# Shaping a minibinder for a YhcG N-terminal domain

The starting design is a helical minibinder of 66 residues, and its target is a bacterial YhcG N-terminal domain-containing protein.

Target: MTELVPASLLTDIRRMIDSARARAAAAVNAELILLYWQVGRRIRDDVLGGQRVGYGQQILPALARQLRAEYGQGWSEQQLRHCIRAAEVFPDEHCSTGDAYGH

Starting design: MSKKRLILIFALFASIIKNGDVSDETFELLVEAAKKDSFDEFEKIVENKLSSKLKKIFKKYKKEFE

A model of the two together, with the target as the first chain:
């Protein structure tokens, strides 16, 4: 009974669903790229702004703990360290193009 | 470095940070390769050090940015 669905109808609806999912995923990924860069840059600026030796070792565990409490898992000390390193690679003019998918 | 390669590296770093499954040592290798503008070295690290999941994500981004 249900196997009589026209192939062209099913194909078109599959394409609509897949396209919508891809656009949603791309939008979320673009926002995460910008977010992680901004977080890394902000911490790096704080550390480079004349903070004492070992400042990053002292602040990151506490910052991660606070962020996890408010925003859940996915804000580990390691993730914050990676954010800082990523920000070192990407200068401001490059990161202003955070719409990596051709916006 | 070309804009396409920069976008690809950027997207991979975001995926790594989101997933949290890459050691500090391996991430530093990727960062240093990117800072040196050595895409060949960057790709070797991806192939040799990253999980199958992350390699698949990288390949997907390469296809999208060609």
């Amino acid at each position: 009974m249900t196997e009589l669905v026209p192939a062209s109808l099913l194909t078109d609806i599959r394409r609509m669903i897949d396209s919508a999912r891809a656009r949603a995923a791309a939008a979320v990924n673009a926002e995460l790229i910008l977010l992680y860069w901004q977080v890394g840059r902000r911490i790096r600026d704080d550390v480079l702004g004349g903070q004492r030796v070992g400042y990053g070792q002292q602040i990151l565990p506490a910052l991660a703990r606070q962020l996890r409490a408010e925003y859940g898992q996915g804000w580990s000390e390691q993730q914050l360290r990676h954010c800082i390193r990523a920000a070192e690679v990407f200068p401001d003019e490059h990161c202003s193009t955070g719409d990596a998918y051709g916006h | 470095m070309s804009k396409k390669r920069l976008i690809l590296i950027f997207a991979l770093f975001a995926s790594i940070i989101k997933n949290g499954d890459v050691s500090d040592e391996t991430f530093e290798l990727l960062v240093e390769a990117a800072k040196k503008d050595s895409f060949d070295e960057f790709e070797k690290i991806v192939e040799n050090k990253l999980s199958s999941k992350l390699k698949k994500i990288f390949k997907k981004y390469k296809k999208e940015f060609e």

The binder's helix 1 lies along a largely nonpolar target surface that includes I33, Y36 and F90. Helix 2 faces the target's R81, H82, R85 and V89, while helix 4 reaches its N29. Every structure and binding effect here comes from computation, not measurement.

Each round alters the running best, initially the starting design. Replaced residues always belong to the binder, and the partners they touch belong to the target.

## Helix 1 beside the target's Y36

Round 1 makes A11->W and K18->L. A11 grazes N29 and I33, while K18 rests against L32 and Y36 and hydrogen-bonds to Q79 through the backbone. True or false: this variant would outperform the running best.

Prediction: False, it would underperform. W11 finds little to touch, and L18 keeps its packing but loses the Q79 bond. Other helix 1 contacts disappear too, suggesting a shifted helix.

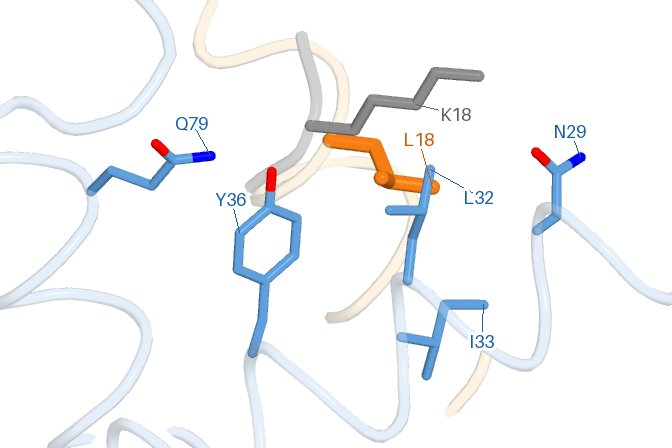
K18->L near the target's L32, Y36 and Q79, with the old side chain gray, the new one orange and target residues blue. Here and below, any dashes link polar atoms that lie close in one sampled model; the discussion ignores those that don't recur across predictions.

Round 2 pairs I17->V with E64->Y. I17 nestles among Y36, Q79, H82 and C83, whereas helix 4's E64 only brushes Y101. Would you keep this variant or drop it?

Prediction: Drop it; binding suffers greatly. No reliable pose emerges. Valine, a carbon shorter, may underfill the pocket, though Y64 could contribute.

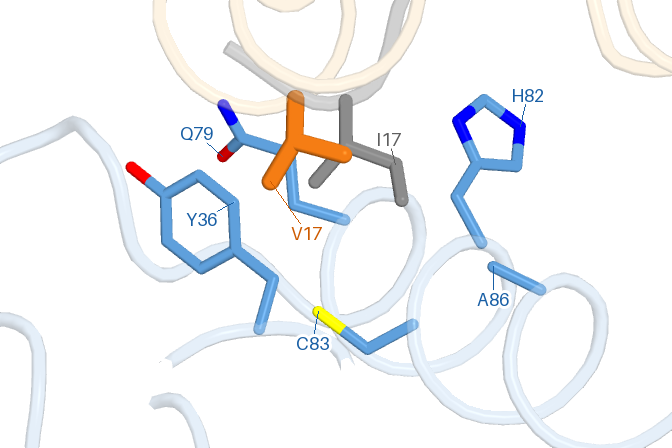
I17->V among the target's Y36, Q79, H82 and C83.

## Helix 2 and the target's arginines

Round 3 tries F27->H and E28->D. F27 lies against H82 and R85, and E28 forms a salt bridge with R85. If adopted, would these be worth keeping?

Prediction: No, binding declines, and the placement becomes uncertain. Aspartate preserves the charge, so the smaller, more polar ring at 27 is the likelier cause.

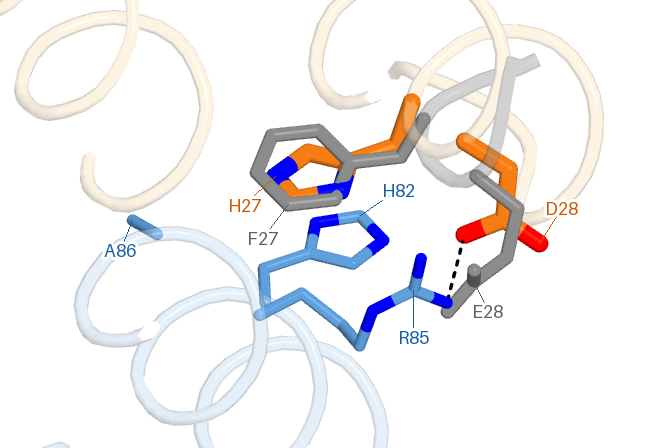
F27->H and E28->D beside the target's H82 and R85.

Round 4 combines V22->L, S23->Y, D24->K and E28->K. In the loop, V22 has a backbone hydrogen bond to Q78, and S23 skims Q78 and H82. D24 pairs with R81 and hydrogen-bonds to H82, while E28 pairs with R85. Would this make the binder worse or better?

Prediction: Much worse, with no dependable pose. Lysines facing arginines probably turn attraction into repulsion, although the loop changes may also matter.

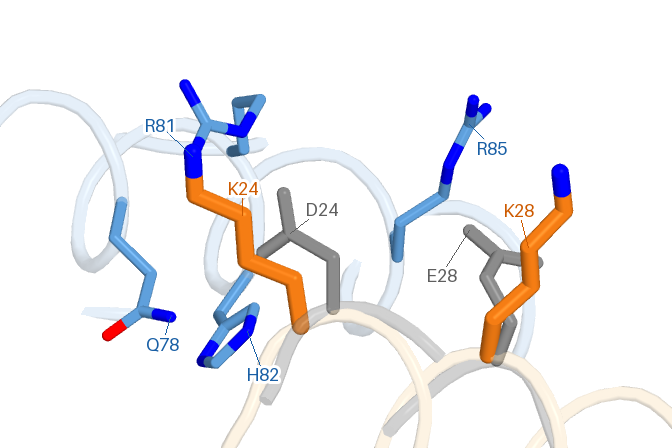
D24->K and E28->K, laid onto the earlier design's pose, near the target's R81 and R85.

## The nonpolar face from I33 to F90

Round 5 brings I7->M, F10->Y, I16->M and F65->Y. I7 touches A100, F10 meets I33, W37, F90 and C95, I16 grazes H82, and F65 contacts Y101. Would these be expected to raise or lower binding?

Prediction: Raise it, most likely, and all four carry forward. Y10 retains I33 and F90, while the other new residues have no lasting partners. Elsewhere, the binder's E32 gains a salt bridge to R85, but F13 loses some packing. These contacts do not clearly explain the gain.

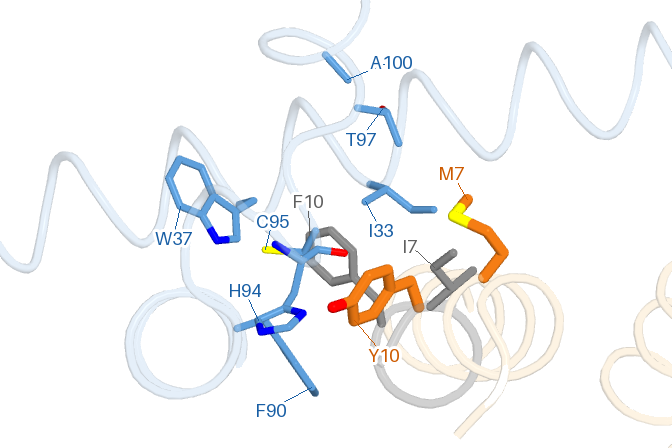
F10->Y and I7->M near the target's I33, W37, F90 and A100.

Round 6 makes I17->L and F27->Q. I17 sits against Y36, H82 and C83, and F27 against H82 and R85. True or false: this variant would outperform the running best.

Prediction: False, it would fall far short, without a convincing pose. Leucine branches differently from isoleucine, and glutamine lacks a flat aromatic face; either could spoil the fit around H82.

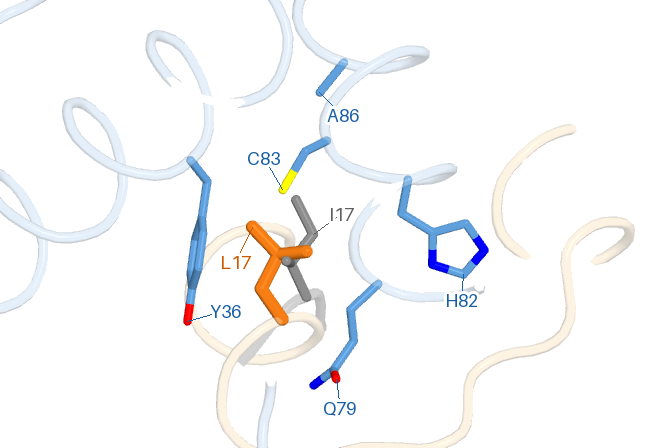
I17->L, laid onto the earlier design's pose, among the target's Y36, H82 and C83.

Round 7 tries F13->M, D24->E, F27->Y and Y61->Q. F13 touches F90, D24 engages R81 and H82, F27 covers H82 and R85, and Y61 hydrogen-bonds to N29. Keep or drop?

Prediction: Drop it; binding suffers badly and the pose is unresolved. Several changes look conservative, but each alters an existing contact, and none can be singled out.

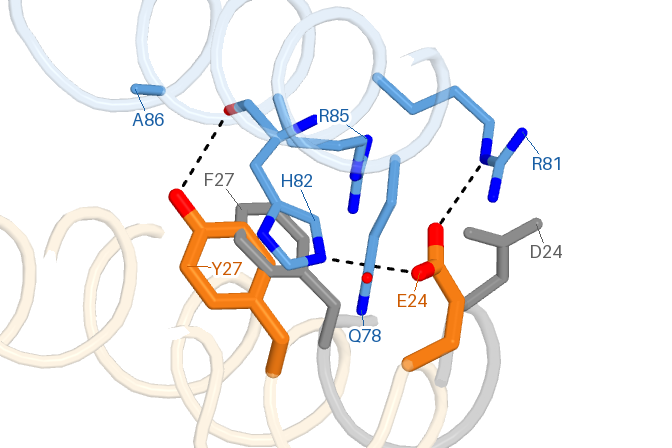
F27->Y and D24->E near the target's R81, H82 and R85.

Round 8 pairs A14->V with V31->I. A14 faces L32 and I33, and V31 faces R85 and V89. Would these be worth adopting?

Prediction: No, binding declines. V14 adds Y36 and I31 keeps its partners, but the binder's Y10 loses I33 and Y61 loses its packing against N29. Extra bulk may push neighbouring residues off the target.

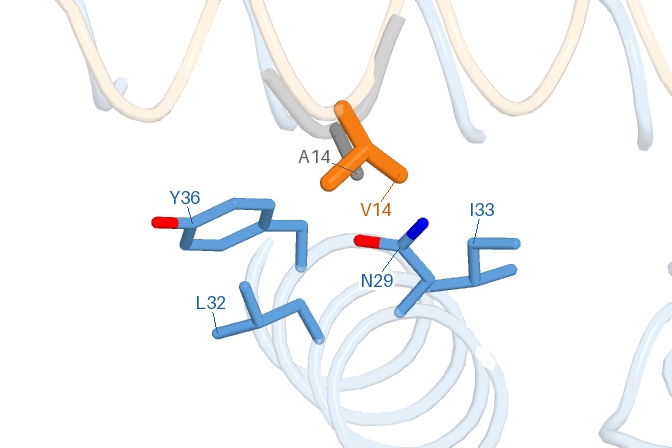
A14->V beside the target's L32, I33 and Y36.

Round 9 makes Y10->L and V22->T. Y10 spans I33 and F90, and V22 has its backbone bond to Q78. Hypothetically, would the binder be worse or better?

Prediction: Worse. Both positions keep their partners, leaving the cause unclear. Leucine may cover the patch less well than a ring, or threonine may suit the loop poorly.

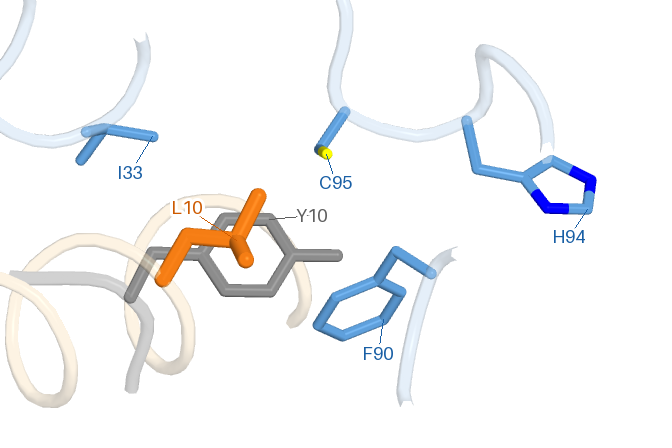
Y10->L near the target's I33 and F90.

Round 10 tries M7->H and Y10->W. M7 has no regular partner, and Y10 touches I33 and F90. Would these raise or lower binding?

Prediction: Neither; binding would likely stay about the same, so the running best stands. H7 reaches A100, and W10 adds W37, A86 and A87. The site apparently accommodates a larger ring, but broader contact need not bring a gain.

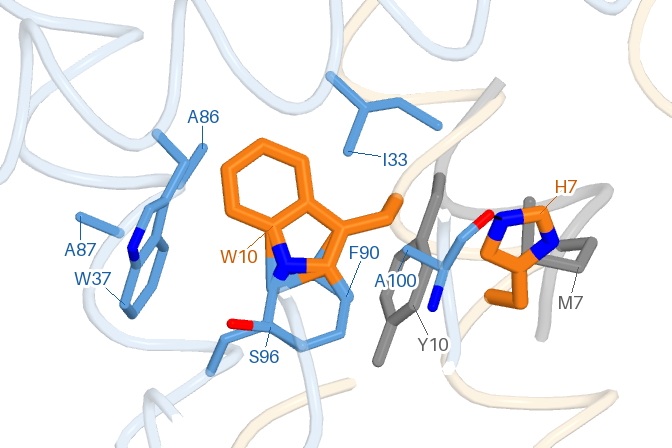
Y10->W and M7->H near the target's I33, W37, F90 and A100.

## Charges along the interface

Round 11 combines N19->Q and D24->E. N19 only brushes Q79, while D24 bonds with R81 and H82. True or false: this variant would outperform the running best.

Prediction: False, it would do far worse, with no trustworthy pose. The charge is unchanged, so glutamate's extra carbon may misplace the carboxylate. Round 7 shares this replacement, though neither round isolates it.

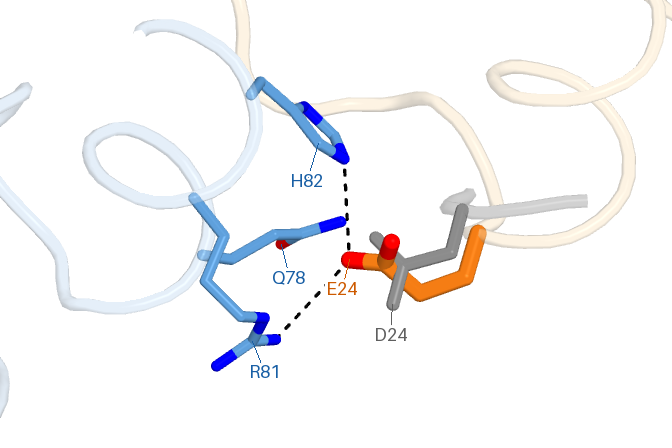
D24->E beside the target's R81 and H82.

Round 12 makes D24->T and E64->M. D24 again holds R81 and H82, and E64 now skims A22. Would you keep this variant?

Prediction: Drop it; binding suffers sharply, and no clear placement emerges. Threonine is short but cannot form a salt bridge. With round 11, this suggests position 24 needs both aspartate's length and its charge.

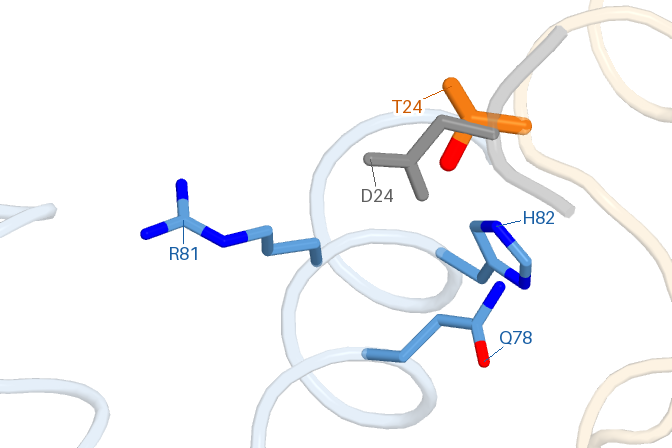
D24->T near the target's Q78, R81 and H82.

Round 13 pairs M7->D with F13->E. M7 makes no lasting contact, and F13 leans on F90. Would these be worth keeping?

Prediction: No, binding declines steeply and the pose is in doubt. A carboxylate beside F90 would probably shed water without gaining a compensating partner, and D7 might also unsettle helix 1.

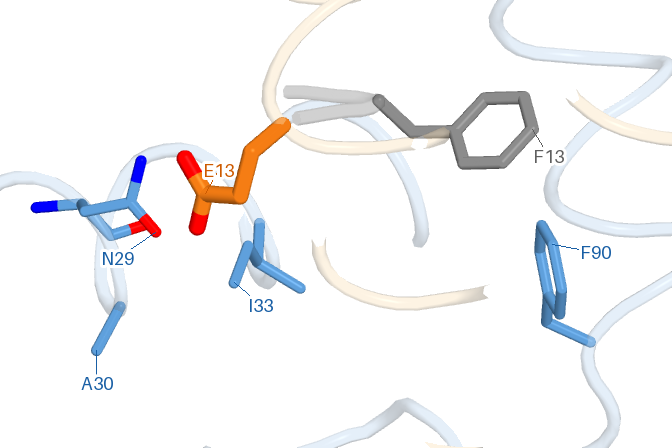
F13->E, laid onto the earlier design's pose, near the target's I33 and F90.

Round 14 tries E28->D and E64->L. E28 lies against R85 in a salt bridge, and E64 grazes A22. Would the binder be worse or better?

Prediction: Better, and both join the running best. D28 keeps the bridge, and L64 lightly touches A26. The binder's K35 gains a salt bridge to E88, and F13 regains V89. Leucine may suit the alanine-rich surface, though credit cannot be divided. The result also supports suspecting H27 in round 3.

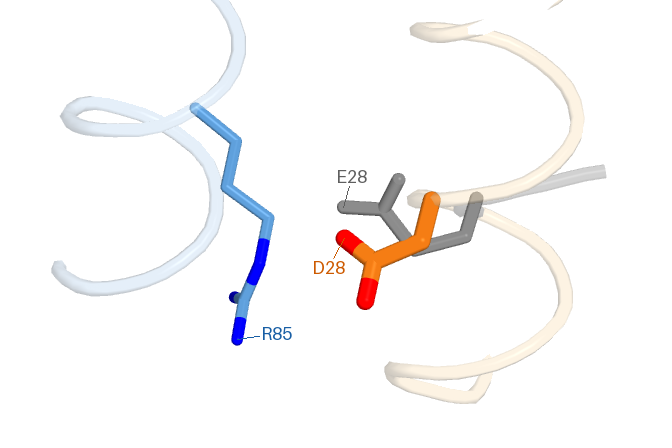
E28->D beside the target's R85.

## Where helices 1 and 2 meet the target

Round 15 makes F13->L and K18->L. F13 contacts V89 and F90, while K18 rests on L32 and Y36 and has a backbone bond to Q79. Raise or lower?

Prediction: Lower binding, most likely. L13 merely brushes A86, and L18 keeps the Q79 bond but loses its packing. Round 1 also carried K18->L, hinting that lysine's long chain fits better here.

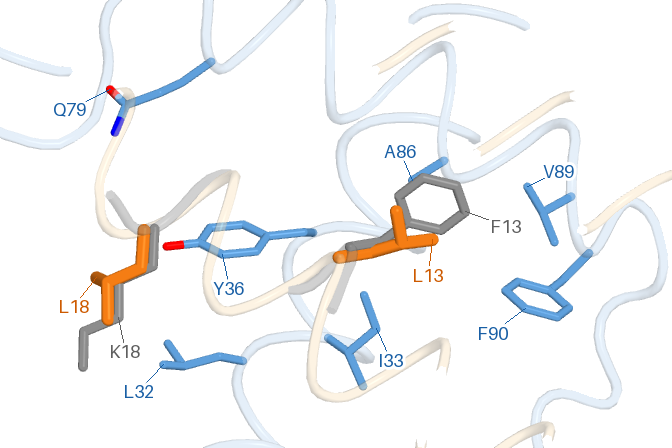
K18->L and F13->L near the target's L32, Y36, V89 and F90.

Round 16 combines V22->L and F27->S. V22 bonds to Q78 through the backbone, and F27 covers H82, R85 and A86. True or false: this variant would outperform the running best.

Prediction: False, it would underperform by a wide margin. L22 and S27 both hydrogen-bond to H82, but D24 loses its own bond there, and position 27 loses A86. The new bonds probably cannot replace the ring's broad nonpolar surface.

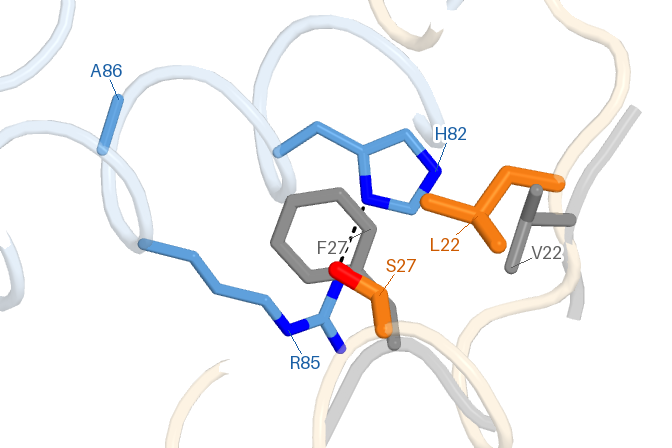
F27->S and V22->L near the target's H82, R85 and A86.

Round 17 brings A14->M, S15->A, I17->V and K18->Y. A14 touches L32 and I33, S15 skims N29, I17 meets Y36, H82 and C83, and K18 lies along L32 and Y36. Keep or drop?

Prediction: Drop it; binding suffers heavily, with no credible pose. Crowding at 14 and underfilling at 17 would fit earlier rounds, but remain inferences.

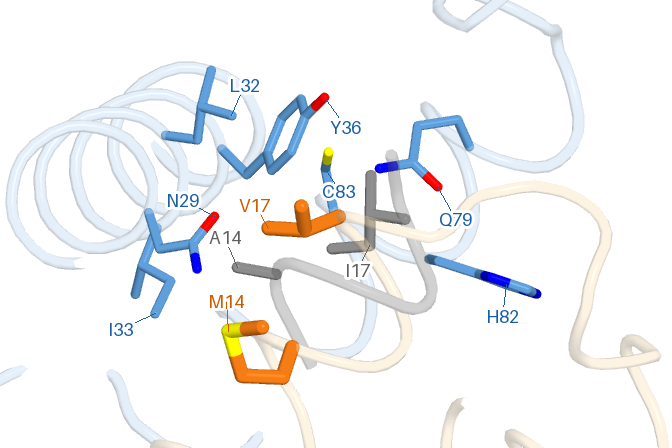
I17->V and A14->M among the target's L32, I33, Y36 and H82.

Round 18 restores two starting residues with Y10->F and D28->E. Y10 touches I33 and F90, and D28 pairs with R85. Would these be worth adopting?

Prediction: Not especially; binding barely changes, so Y10 and D28 stay. F10 adds H94 and C95, and E28 keeps the bridge, while the binder's K35 loses its bridge to E88. Either ring and either acid appear workable.

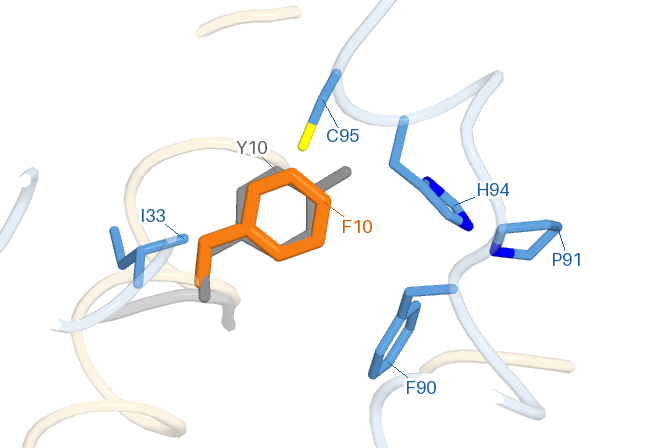
Y10->F near the target's I33, F90, H94 and C95.

Round 19 pairs F13->L with A34->V. F13 contacts V89 and F90, and A34 touches V89. Hypothetically, would the binder be worse or better?

Prediction: Better, and both are retained. L13 holds F90, V34 holds V89, and the binder's K35 regains contact with V89. The larger valine may make up for the smaller leucine. Round 15's decline could thus reflect L18 or the absence of V34.

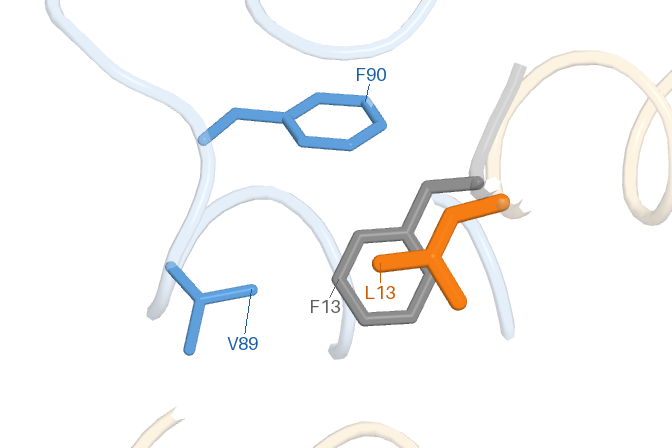
F13->L beside the target's V89 and F90.

## The whole interface

The round 19 design is the overall best, with a confidently modelled interface and predicted binding far better than the start's. It carries I7->M, F10->Y, F13->L, I16->M, E28->D, A34->V, E64->L and F65->Y.

Final design: MSKKRLMLIYALLASMIKNGDVSDETFDLLVEAVKKDSFDEFEKIVENKLSSKLKKIFKKYKKLYE

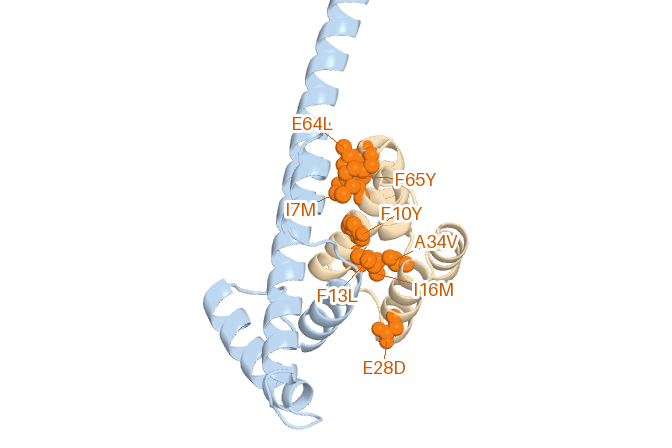
The final complex, with the target pale blue, the binder pale orange and side chains that differ from the start as orange spheres.

On the binder's helix 1, the predictions favor an aromatic ring at 10 against the target's I33 and F90, and a nonpolar residue at 13. They also favor a small alanine at 14, with isoleucine at 17 and lysine at 18 beside the target's Y36.

On helix 2, they favor aspartate at 24 for the target's R81 and H82, phenylalanine at 27 over H82 and R85, and either acid at 28 for R85. Valines at 31 and 34 cover the target's V89. On helix 4, the final model places L64 against the target's A22 and A25, with Y61 and Y65 hydrogen-bonding to its N29.

Because replacements always came in groups, individual preferences are inferred. The predictions argue against positive charges facing the target's arginines, an acid at 13, extra bulk at 14 and polar substitutes at 27. At 17 and 24, they discourage even close chemical relatives.